Scientist: The target is the mRNA interferase YafQ from Pseudomonadota: MARSVSLTNQFKRDIKKQAVQLATPQWIEVMNCLINALPMPAKYHNHPLKGEWVGCMDCHIKPDLVLIYEFDGDDELILHRLGSHSELSIA

The starting nanobody, numbered sequentially along its chain: QVQLQESGGGLVQAGGSLRLSCAVSGITHPILFFYWYRQAPGKQRELVAIIDIDGSTEYADSAKGRFTISRDNTKNTVYLQMDNLKPEDTAVYYCNALALIGEYWGQGTQVTVSS

The two are predicted to dock like this:
């Protein structure tokens, strides 16, 4: 079943800067996988984060377009950040 | 199946008001941006108003001071309050939604302003 989606305030600010990405095939594929609980293709380098982002995942939608997200149980997807590595100051 | 249902159009006298609504159904993820466009006969379609997910708005010069866009995120609905209508506002008005996945268009609703 599809997950419910929650957006953090920071994600809402990030997405306004990245609105053109919403029409890209990479964006659509990643969001479809996350929302519908489908396996994420390896090319997106999905991996757990450490430090302040422990419990969250890093997904490379594109080489320098990073999504930070989290699952809250089986039913909720929380979108935290979207941006370049430098904008997000992450590993 | 995502559907956009526009309503509230019609015939009105100059100086009058109309309130357009566009309700989105069949979607389980957030709508990030709503837009209203209009197209008069023989003219290009033009942007009228924008509202972002955080409620920030922008308006075309022709709409400023007379039109107000708003949204109700609990109903996935966008509104366009149109006041002090003029004959030159006569057009088909289109709702456009840019969601987390996908962009969707309404079928349009006719607004006719008689002098």
């Amino acid at each position: 079943m599809a997950r419910s989606v929650s957006l953090t305030n920071q994600f809402k600010r990030d997405i306004k800067k990245q609105a053109v990405q919403l029409a890209t095939p990479q964006w659509i594929e990643v969001m479809n996988c996350l929302i519908n609980a489908l396996p994420m293709p390896a090319k997106y380098h999905n991996h757990p984060l450490k430090g302040e982002w422990v419990g969250c995942m890093d997904c490379h939608i594109k080489p320098d377009l990073v999504l930070i997200y989290e699952f809250d149980g089986d039913d909720e997807l929380i979108l935290h950040r979207l941006g370049s590595h430098s904008e997000l100051s992450i590993a | 199946q995502v559907q956009l249902q526009e309503s509230g159009g019609g015939l009105v006298q100059a100086g009058g008001s109309l309130r357009l609504s566009c309700a989105v159904s069949g979607i389980t993820h957030p709508i990030l941006f709503f837009y209203w466009y209009r197209q008069a006969p023989g003219k290009q379609r033009e942007l009228v108003a924008i509202i972002d997910i955080d409620g920030s708005t922008e308006y075309a010069d022709s709409a400023k001071g007379r039109f107000t866009i708003s949204r109700d995120n609990t109903k996935n609905t966008v509104y366009l309050q149109m006041d002090n209508l003029k004959p030159e506002d006569t057009a088909v008005y289109y709702c456009n939604a840019l969601a987390l996945i996908g962009e969707y268009w309404g079928q349009g609703t006719q607004v006719t302003v008689s002098s």

Colleague: All the structures and binding effects here come from computation, not measurement.

Scientist: What happens when the nanobody has serine in place of Leu32 in CDR1 and tyrosine in place of Ile101 in CDR3?

Colleague: It becomes a far poorer predicted binder, with no reliable pose. In the parent sequence, Leu32 rests on the target's Leu22, and Ile101 on its Met31 and Ile35. Serine may be too polar for these greasy helical surfaces, or tyrosine too bulky.

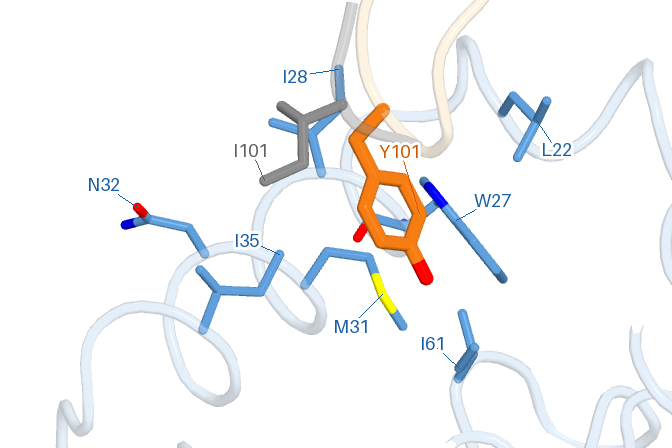
Tyrosine in place of Ile101, overlaid on the parent pose near Met31 and Ile35, with the old side chain gray, the new orange and target residues blue. Only one of the repeated predictions is pictured each time, with dashes for its possible hydrogen bonds; the description keeps to bonds found in a majority of the models.

Scientist: And aspartate in place of Thr28 in CDR1, with glycine in place of Asp54 in CDR2?

Colleague: That is less likely to bind, by the model. Asp28 gains a salt bridge to the target's Lys12, but Asp54's bridge to Lys16 goes, and glycine only grazes Val20. The pose shifts, pulling the nanobody's His29 off Ile35 and Pro30 off Leu7, which may outweigh the new bridge.

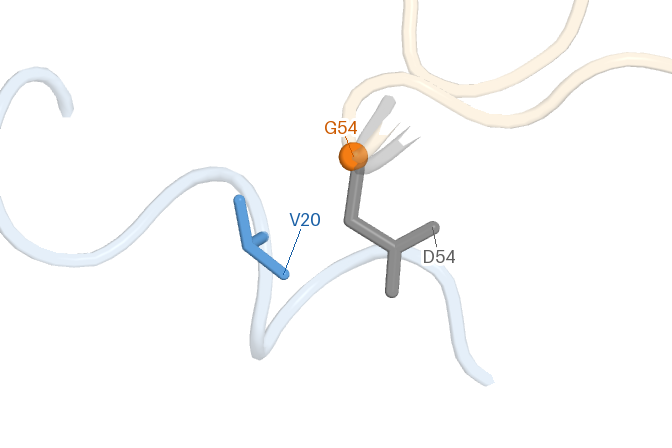
Glycine in place of Asp54 near the target's Val20, with the parent overlaid on the new pose.

Scientist: What about tyrosine in place of Asp54 and glycine in place of Ser56?

Colleague: The model makes binding much less likely and settles on no pose. Asp54 pairs with the target's Lys16, which Ser56 brushes. A large ring beside a flexible glycine might unsettle CDR2.

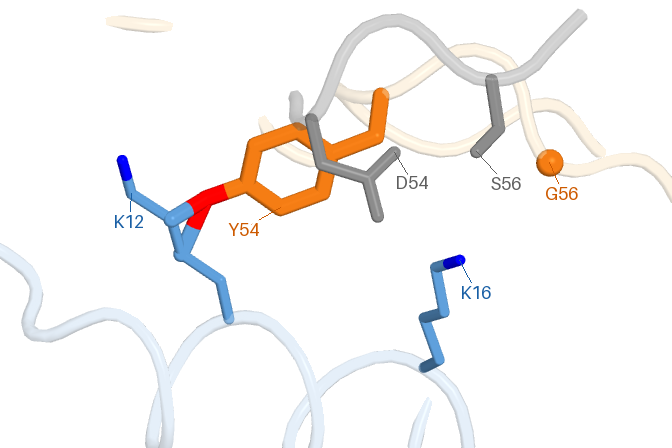
Tyrosine in place of Asp54 and glycine in place of Ser56, near the target's Lys12 and Lys16.

Scientist: Suppose we put leucine in place of Pro30, Ile53 and Ala99, and phenylalanine in place of Leu100.

Colleague: We get a much poorer predicted binder, without a trustworthy pose. Originally, Pro30 covers the target's Val5 and Leu7, Ile53 meets Lys12, and Ala99 skims Leu22. Leu100 nestles among Val5, Trp27, Met31 and Leu79, where a rigid ring may fit badly, though any of these mutations could contribute.

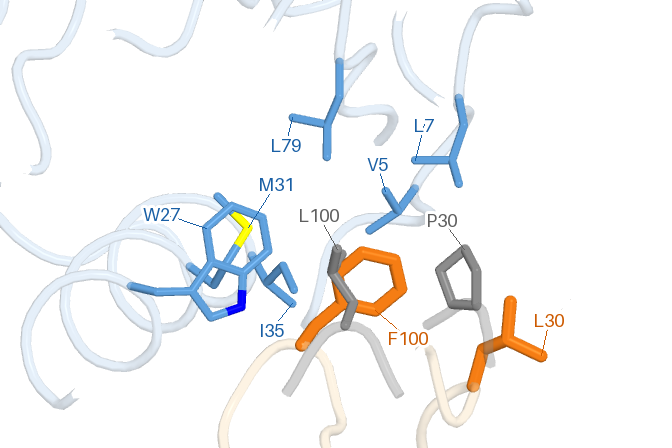
Phenylalanine in place of Leu100 and leucine in place of Pro30, with the target's Val5, Leu7, Trp27 and Met31.

Scientist: How about leucine in place of Ile53 with threonine in place of Asp54?

Colleague: By the model, it is less likely to bind. Leucine keeps the contact with the target's Lys12, and threonine joins it there, giving up the Lys16 salt bridge. Apparently that trade doesn't pay, or leucine's shape fits less well.

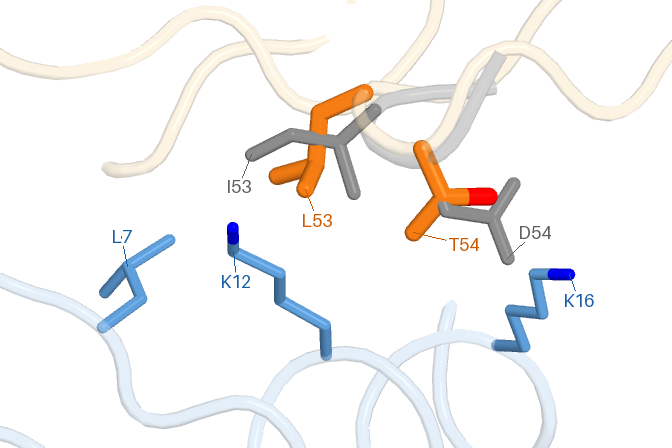
Leucine in place of Ile53 and threonine in place of Asp54, near the target's Lys12 and Lys16.

Scientist: Take glutamate in place of His29, proline in place of Asp54, and tyrosine in place of both Leu32 and Leu98.

Colleague: That design is a far poorer predicted binder, and its placement is uncertain. Both leucines normally press on the target's Leu22, which tyrosines could crowd. It also puts a charge where His29 meets Ile35 and removes Asp54's bridge to Lys16.

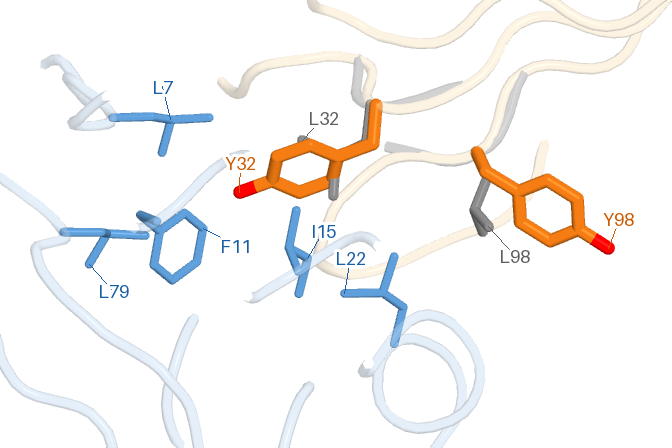
Tyrosine in place of Leu98 and Leu32, overlaid on the parent pose near the target's Ile15 and Leu22.

Scientist: What does arginine in place of Leu32 do, alongside glutamine in place of Asp52 in CDR2?

Colleague: Binding becomes much less likely in the model, with no dependable pose. Arginine brings a charge to the spot facing the target's hydrophobic Leu22, a plausible cost. Glutamine also cannot keep Asp52's salt bridge to Lys16.

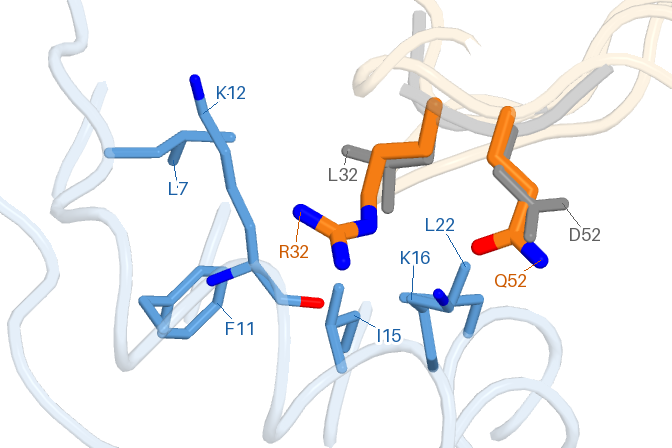
Arginine in place of Leu32 and glutamine in place of Asp52, overlaid on the parent pose near the target's Leu22 and Lys16.

Scientist: And glutamine in place of His29, with glycine in place of Pro30?

Colleague: Again a much poorer predicted binder, with no clear docking position. His29 lies against the target's Ile35, and Pro30 against Val5 and Leu7 on a strand. Losing those rings probably sacrifices both packing and loop stiffness.

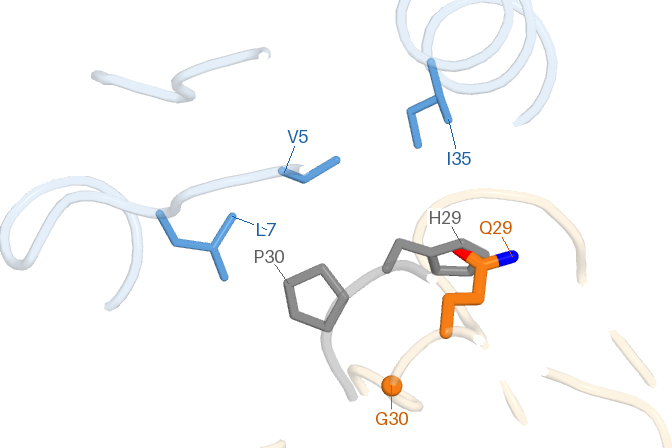
Glutamine in place of His29 and glycine in place of Pro30, near the target's Val5, Leu7 and Ile35.

Scientist: What if there is tyrosine in place of both Asp52 and Ile53?

Colleague: It is about as likely to bind, by the model, so the parent sequence stays. Tyr52 lies along the target's Lys16 without a salt bridge, and Tyr53 touches Leu7 as well as Lys12. The nanobody's Phe33 reaches Ile15, and Ser56 hydrogen-bonds to Lys16. These gains may offset the lost charge pair.

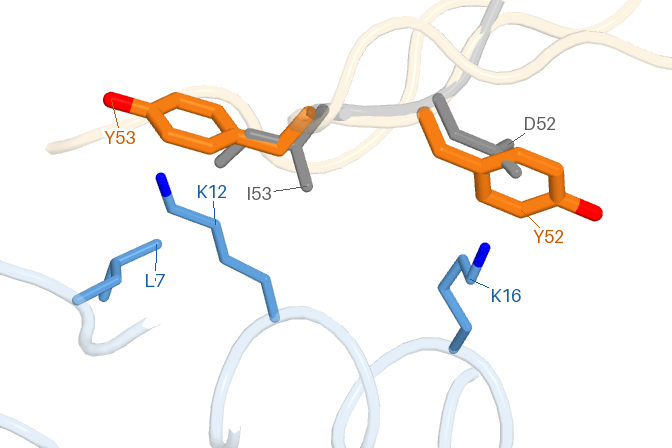
Tyrosine in place of Ile53 and Asp52, with the target's Leu7, Lys12 and Lys16.

Scientist: How does isoleucine in place of Pro30 fare with glycine in place of Asp54?

Colleague: The result is a poorer predicted binder. Ile30 leaves the target's Leu7 and scarcely reaches Val5, while His29 loses Ile35 and both Lys16 salt bridges vanish. The nanobody's Leu32 swaps Leu22 for Trp27, Phe33 gains Ile15, and Tyr35 hydrogen-bonds to Ala19's backbone, evidently without making up the difference.

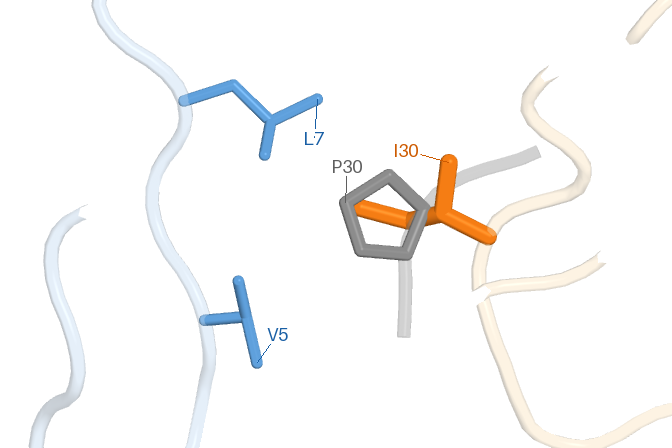
Isoleucine in place of Pro30, near the target's Val5 and Leu7.

Scientist: Consider leucine in place of Phe33, arginine in place of Asp52, glycine in place of Asp54 and phenylalanine in place of Leu100.

Colleague: The model rates that far less likely to bind and cannot place it reliably. It removes the ring that covers the target's Ala19 and replaces both acids facing Lys16, one with a potentially repelling charge. Phenylalanine may also crowd the pocket by Trp27 and Met31.

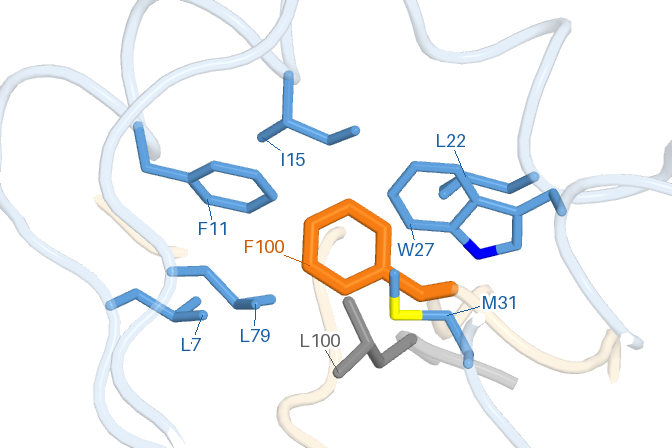
Phenylalanine in place of Leu100, overlaid on the parent pose near the target's Trp27, Met31 and Leu79.

Scientist: What about glutamine in place of Phe33 and serine in place of Asp52?

Colleague: It is a comparable predicted binder, and isn't carried forward. Gln33 only brushes the target's Lys16 and Ala19, while Ser52 still sits against Lys16. The nanobody's Leu98 picks up Ala19, and Pro30 loses Val5. Asp52's salt bridge looks dispensable.

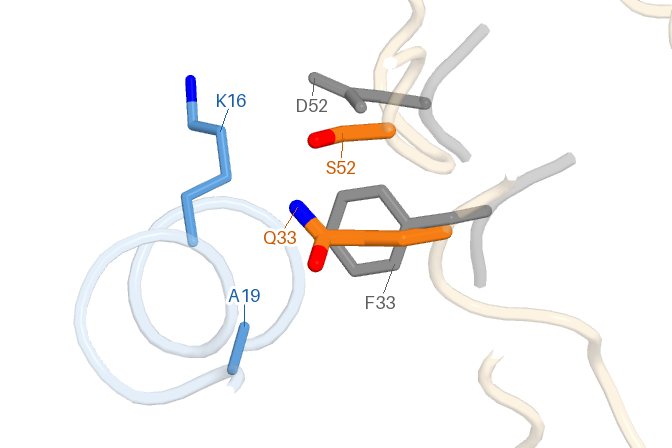
Glutamine in place of Phe33 and serine in place of Asp52, near the target's Lys16 and Ala19.

Scientist: And glycine in place of Asp54, with methionine in place of Leu98 in CDR3?

Colleague: This is a better predicted binder, and becomes the parent sequence. Glycine gives up the bridge to the target's Lys16 and just skims Lys12, while methionine keeps the contact with Leu22. Its flexible chain may fit better there. Gly54 also appears in poorer designs, so its effect may depend on the accompanying mutations.

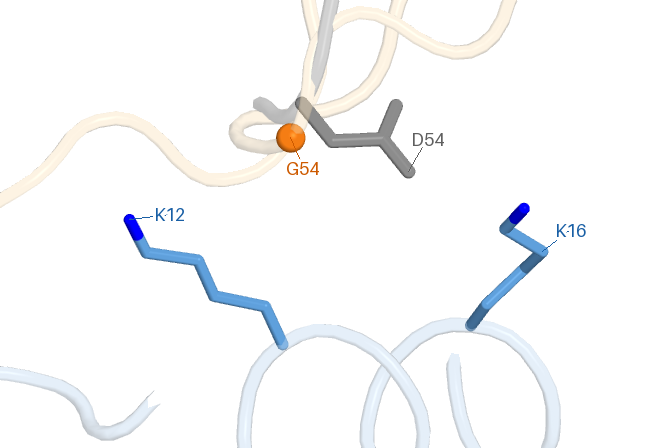
Glycine in place of Asp54, near the target's Lys12 and Lys16.

Scientist: From there, what does glutamine in place of both Ile53 and Gly54 do?

Colleague: It leaves the design less likely to bind, by the model. Ile53 now rests on the target's Leu7 and Lys12, and glutamine hardly reaches either. Gln54 leans on Lys12, but the nanobody's Leu32 loses Ile15. Weaker hydrophobic packing is a plausible cause.

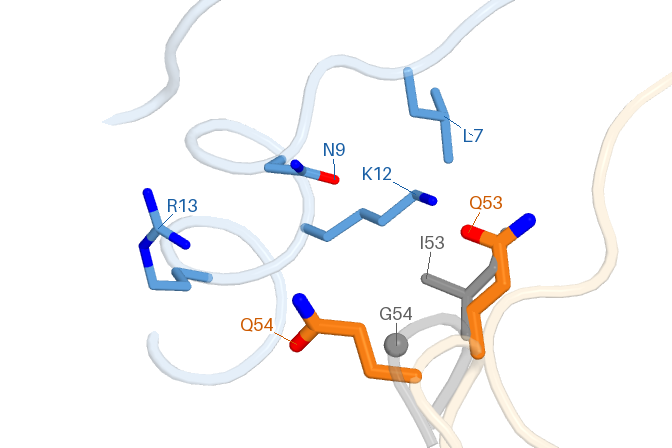
Glutamine in place of Ile53 and Gly54, with the target's Leu7, Lys12 and Arg13.

Scientist: Say we have methionine in place of Leu32, aspartate in place of Ile53, arginine in place of Gly54 and phenylalanine in place of Leu100.

Colleague: That gives a far poorer predicted binder with no convincing pose. Aspartate puts a charge where Ile53 meets the target's Leu7, and arginine comes near positive Lys12. Leu32's fit against Ile15 and Leu22, and Leu100's beside Met31, may suffer too.

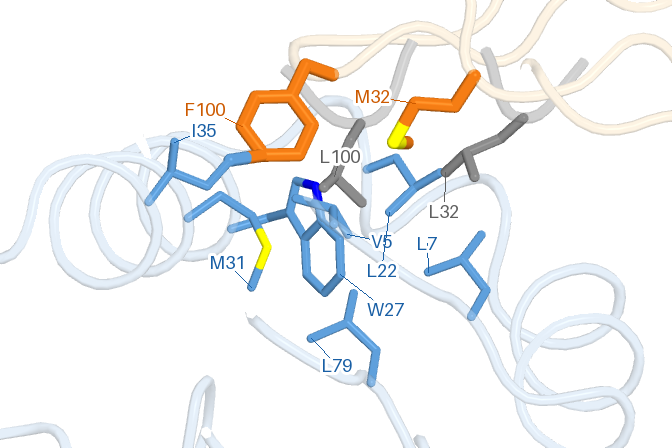
Phenylalanine in place of Leu100 and methionine in place of Leu32, near the target's Leu22, Trp27 and Met31.

Scientist: What about serine in place of Asp52, alanine in place of Thr57, isoleucine in place of Leu100 and leucine in place of Ile101?

Colleague: The model finds it more likely to bind, making it the new parent sequence. Ser52 trades the salt bridge for packing on the target's Lys16, joined by Ser56, while Ala57 makes no lasting contact. Ile100 keeps the backbone hydrogen bond to Trp27 and packs against that residue, leaving Val5 and Ile35. Leu101 exchanges Met31 for Ile28. The reshaped aliphatic pair may suit this helix, but no mutation can be credited alone.

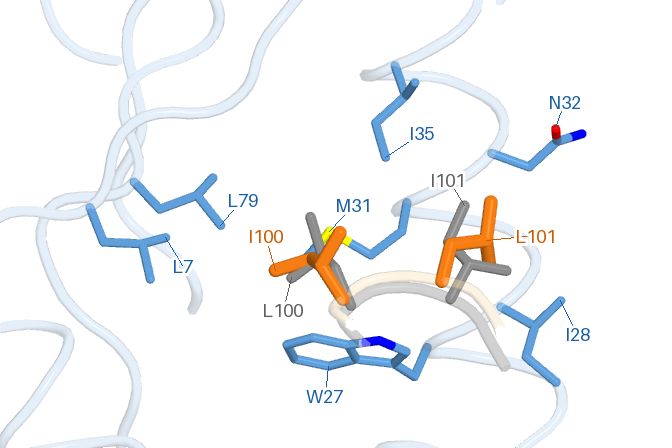
Isoleucine in place of Leu100 and leucine in place of Ile101, with the target's Trp27, Ile28, Met31 and Ile35.

Scientist: And in CDR3, glycine in place of Ala99 with proline in place of Glu103?

Colleague: That makes a better predicted binder, and both are kept. Ala99 only grazes the target's Leu22, and neither new residue holds a contact. Ile100 even loses packing on Trp27 and Leu79, and Leu101 on Ile28. The contacts don't explain the gain; loop shape might.

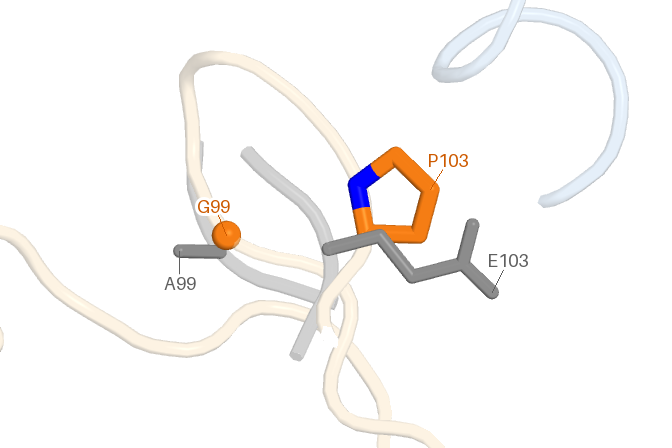
Glycine in place of Ala99 and proline in place of Glu103, with no target residue close enough to show.

Scientist: Which design comes out best overall?

Colleague: That one, a far better predicted binder than the start, with a confidently modelled interface. It carries Ser52, Gly54, Ala57, Met98, Gly99, Ile100, Leu101 and Pro103: QVQLQESGGGLVQAGGSLRLSCAVSGITHPILFFYWYRQAPGKQRELVAIISIGGSAEYADSAKGRFTISRDNTKNTVYLQMDNLKPEDTAVYYCNAMGILGPYWGQGTQVTVSS

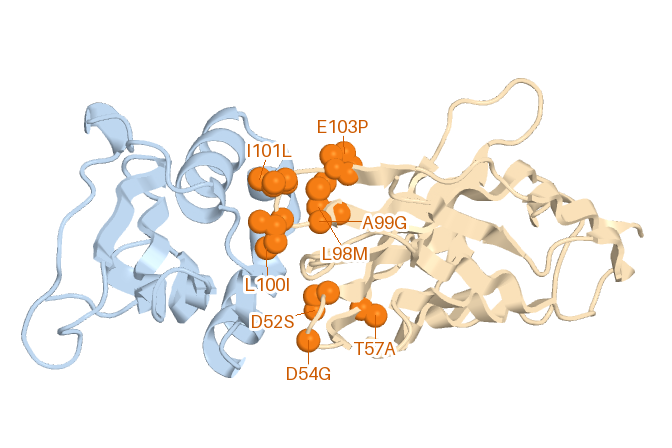
The final complex, with the target pale blue, the nanobody pale orange and mutated side chains as orange spheres.

Scientist: So what does YafQ want from a binder?

Colleague: The predictions favor mostly hydrophobic coverage of its helices and adjoining strand. In CDR1, they favor His29 against the target's Val5 and Ile35, hydrogen-bonding to Arg3's backbone, and Pro30 on Val5 and Leu7. Leu32 and Met98 supply aliphatic packing on Leu22, with Phe33 alongside, though that ring appears replaceable.

Branched aliphatic side chains suit positions 100 and 101, against the target's Met31 and Ile35, with a backbone hydrogen bond from 100 to Trp27. In CDR2, a hydrophobic residue at 53 covers Leu7 and Lys12, while small, neutral residues suffice around Lys16, without salt bridges.

The predictions argue against replacing His29, Pro30 or Leu32, putting glutamine or aspartate at 53, or adding aromatic bulk at 98, 100 or 101. Those mutations always come with others, so each warning is an inference.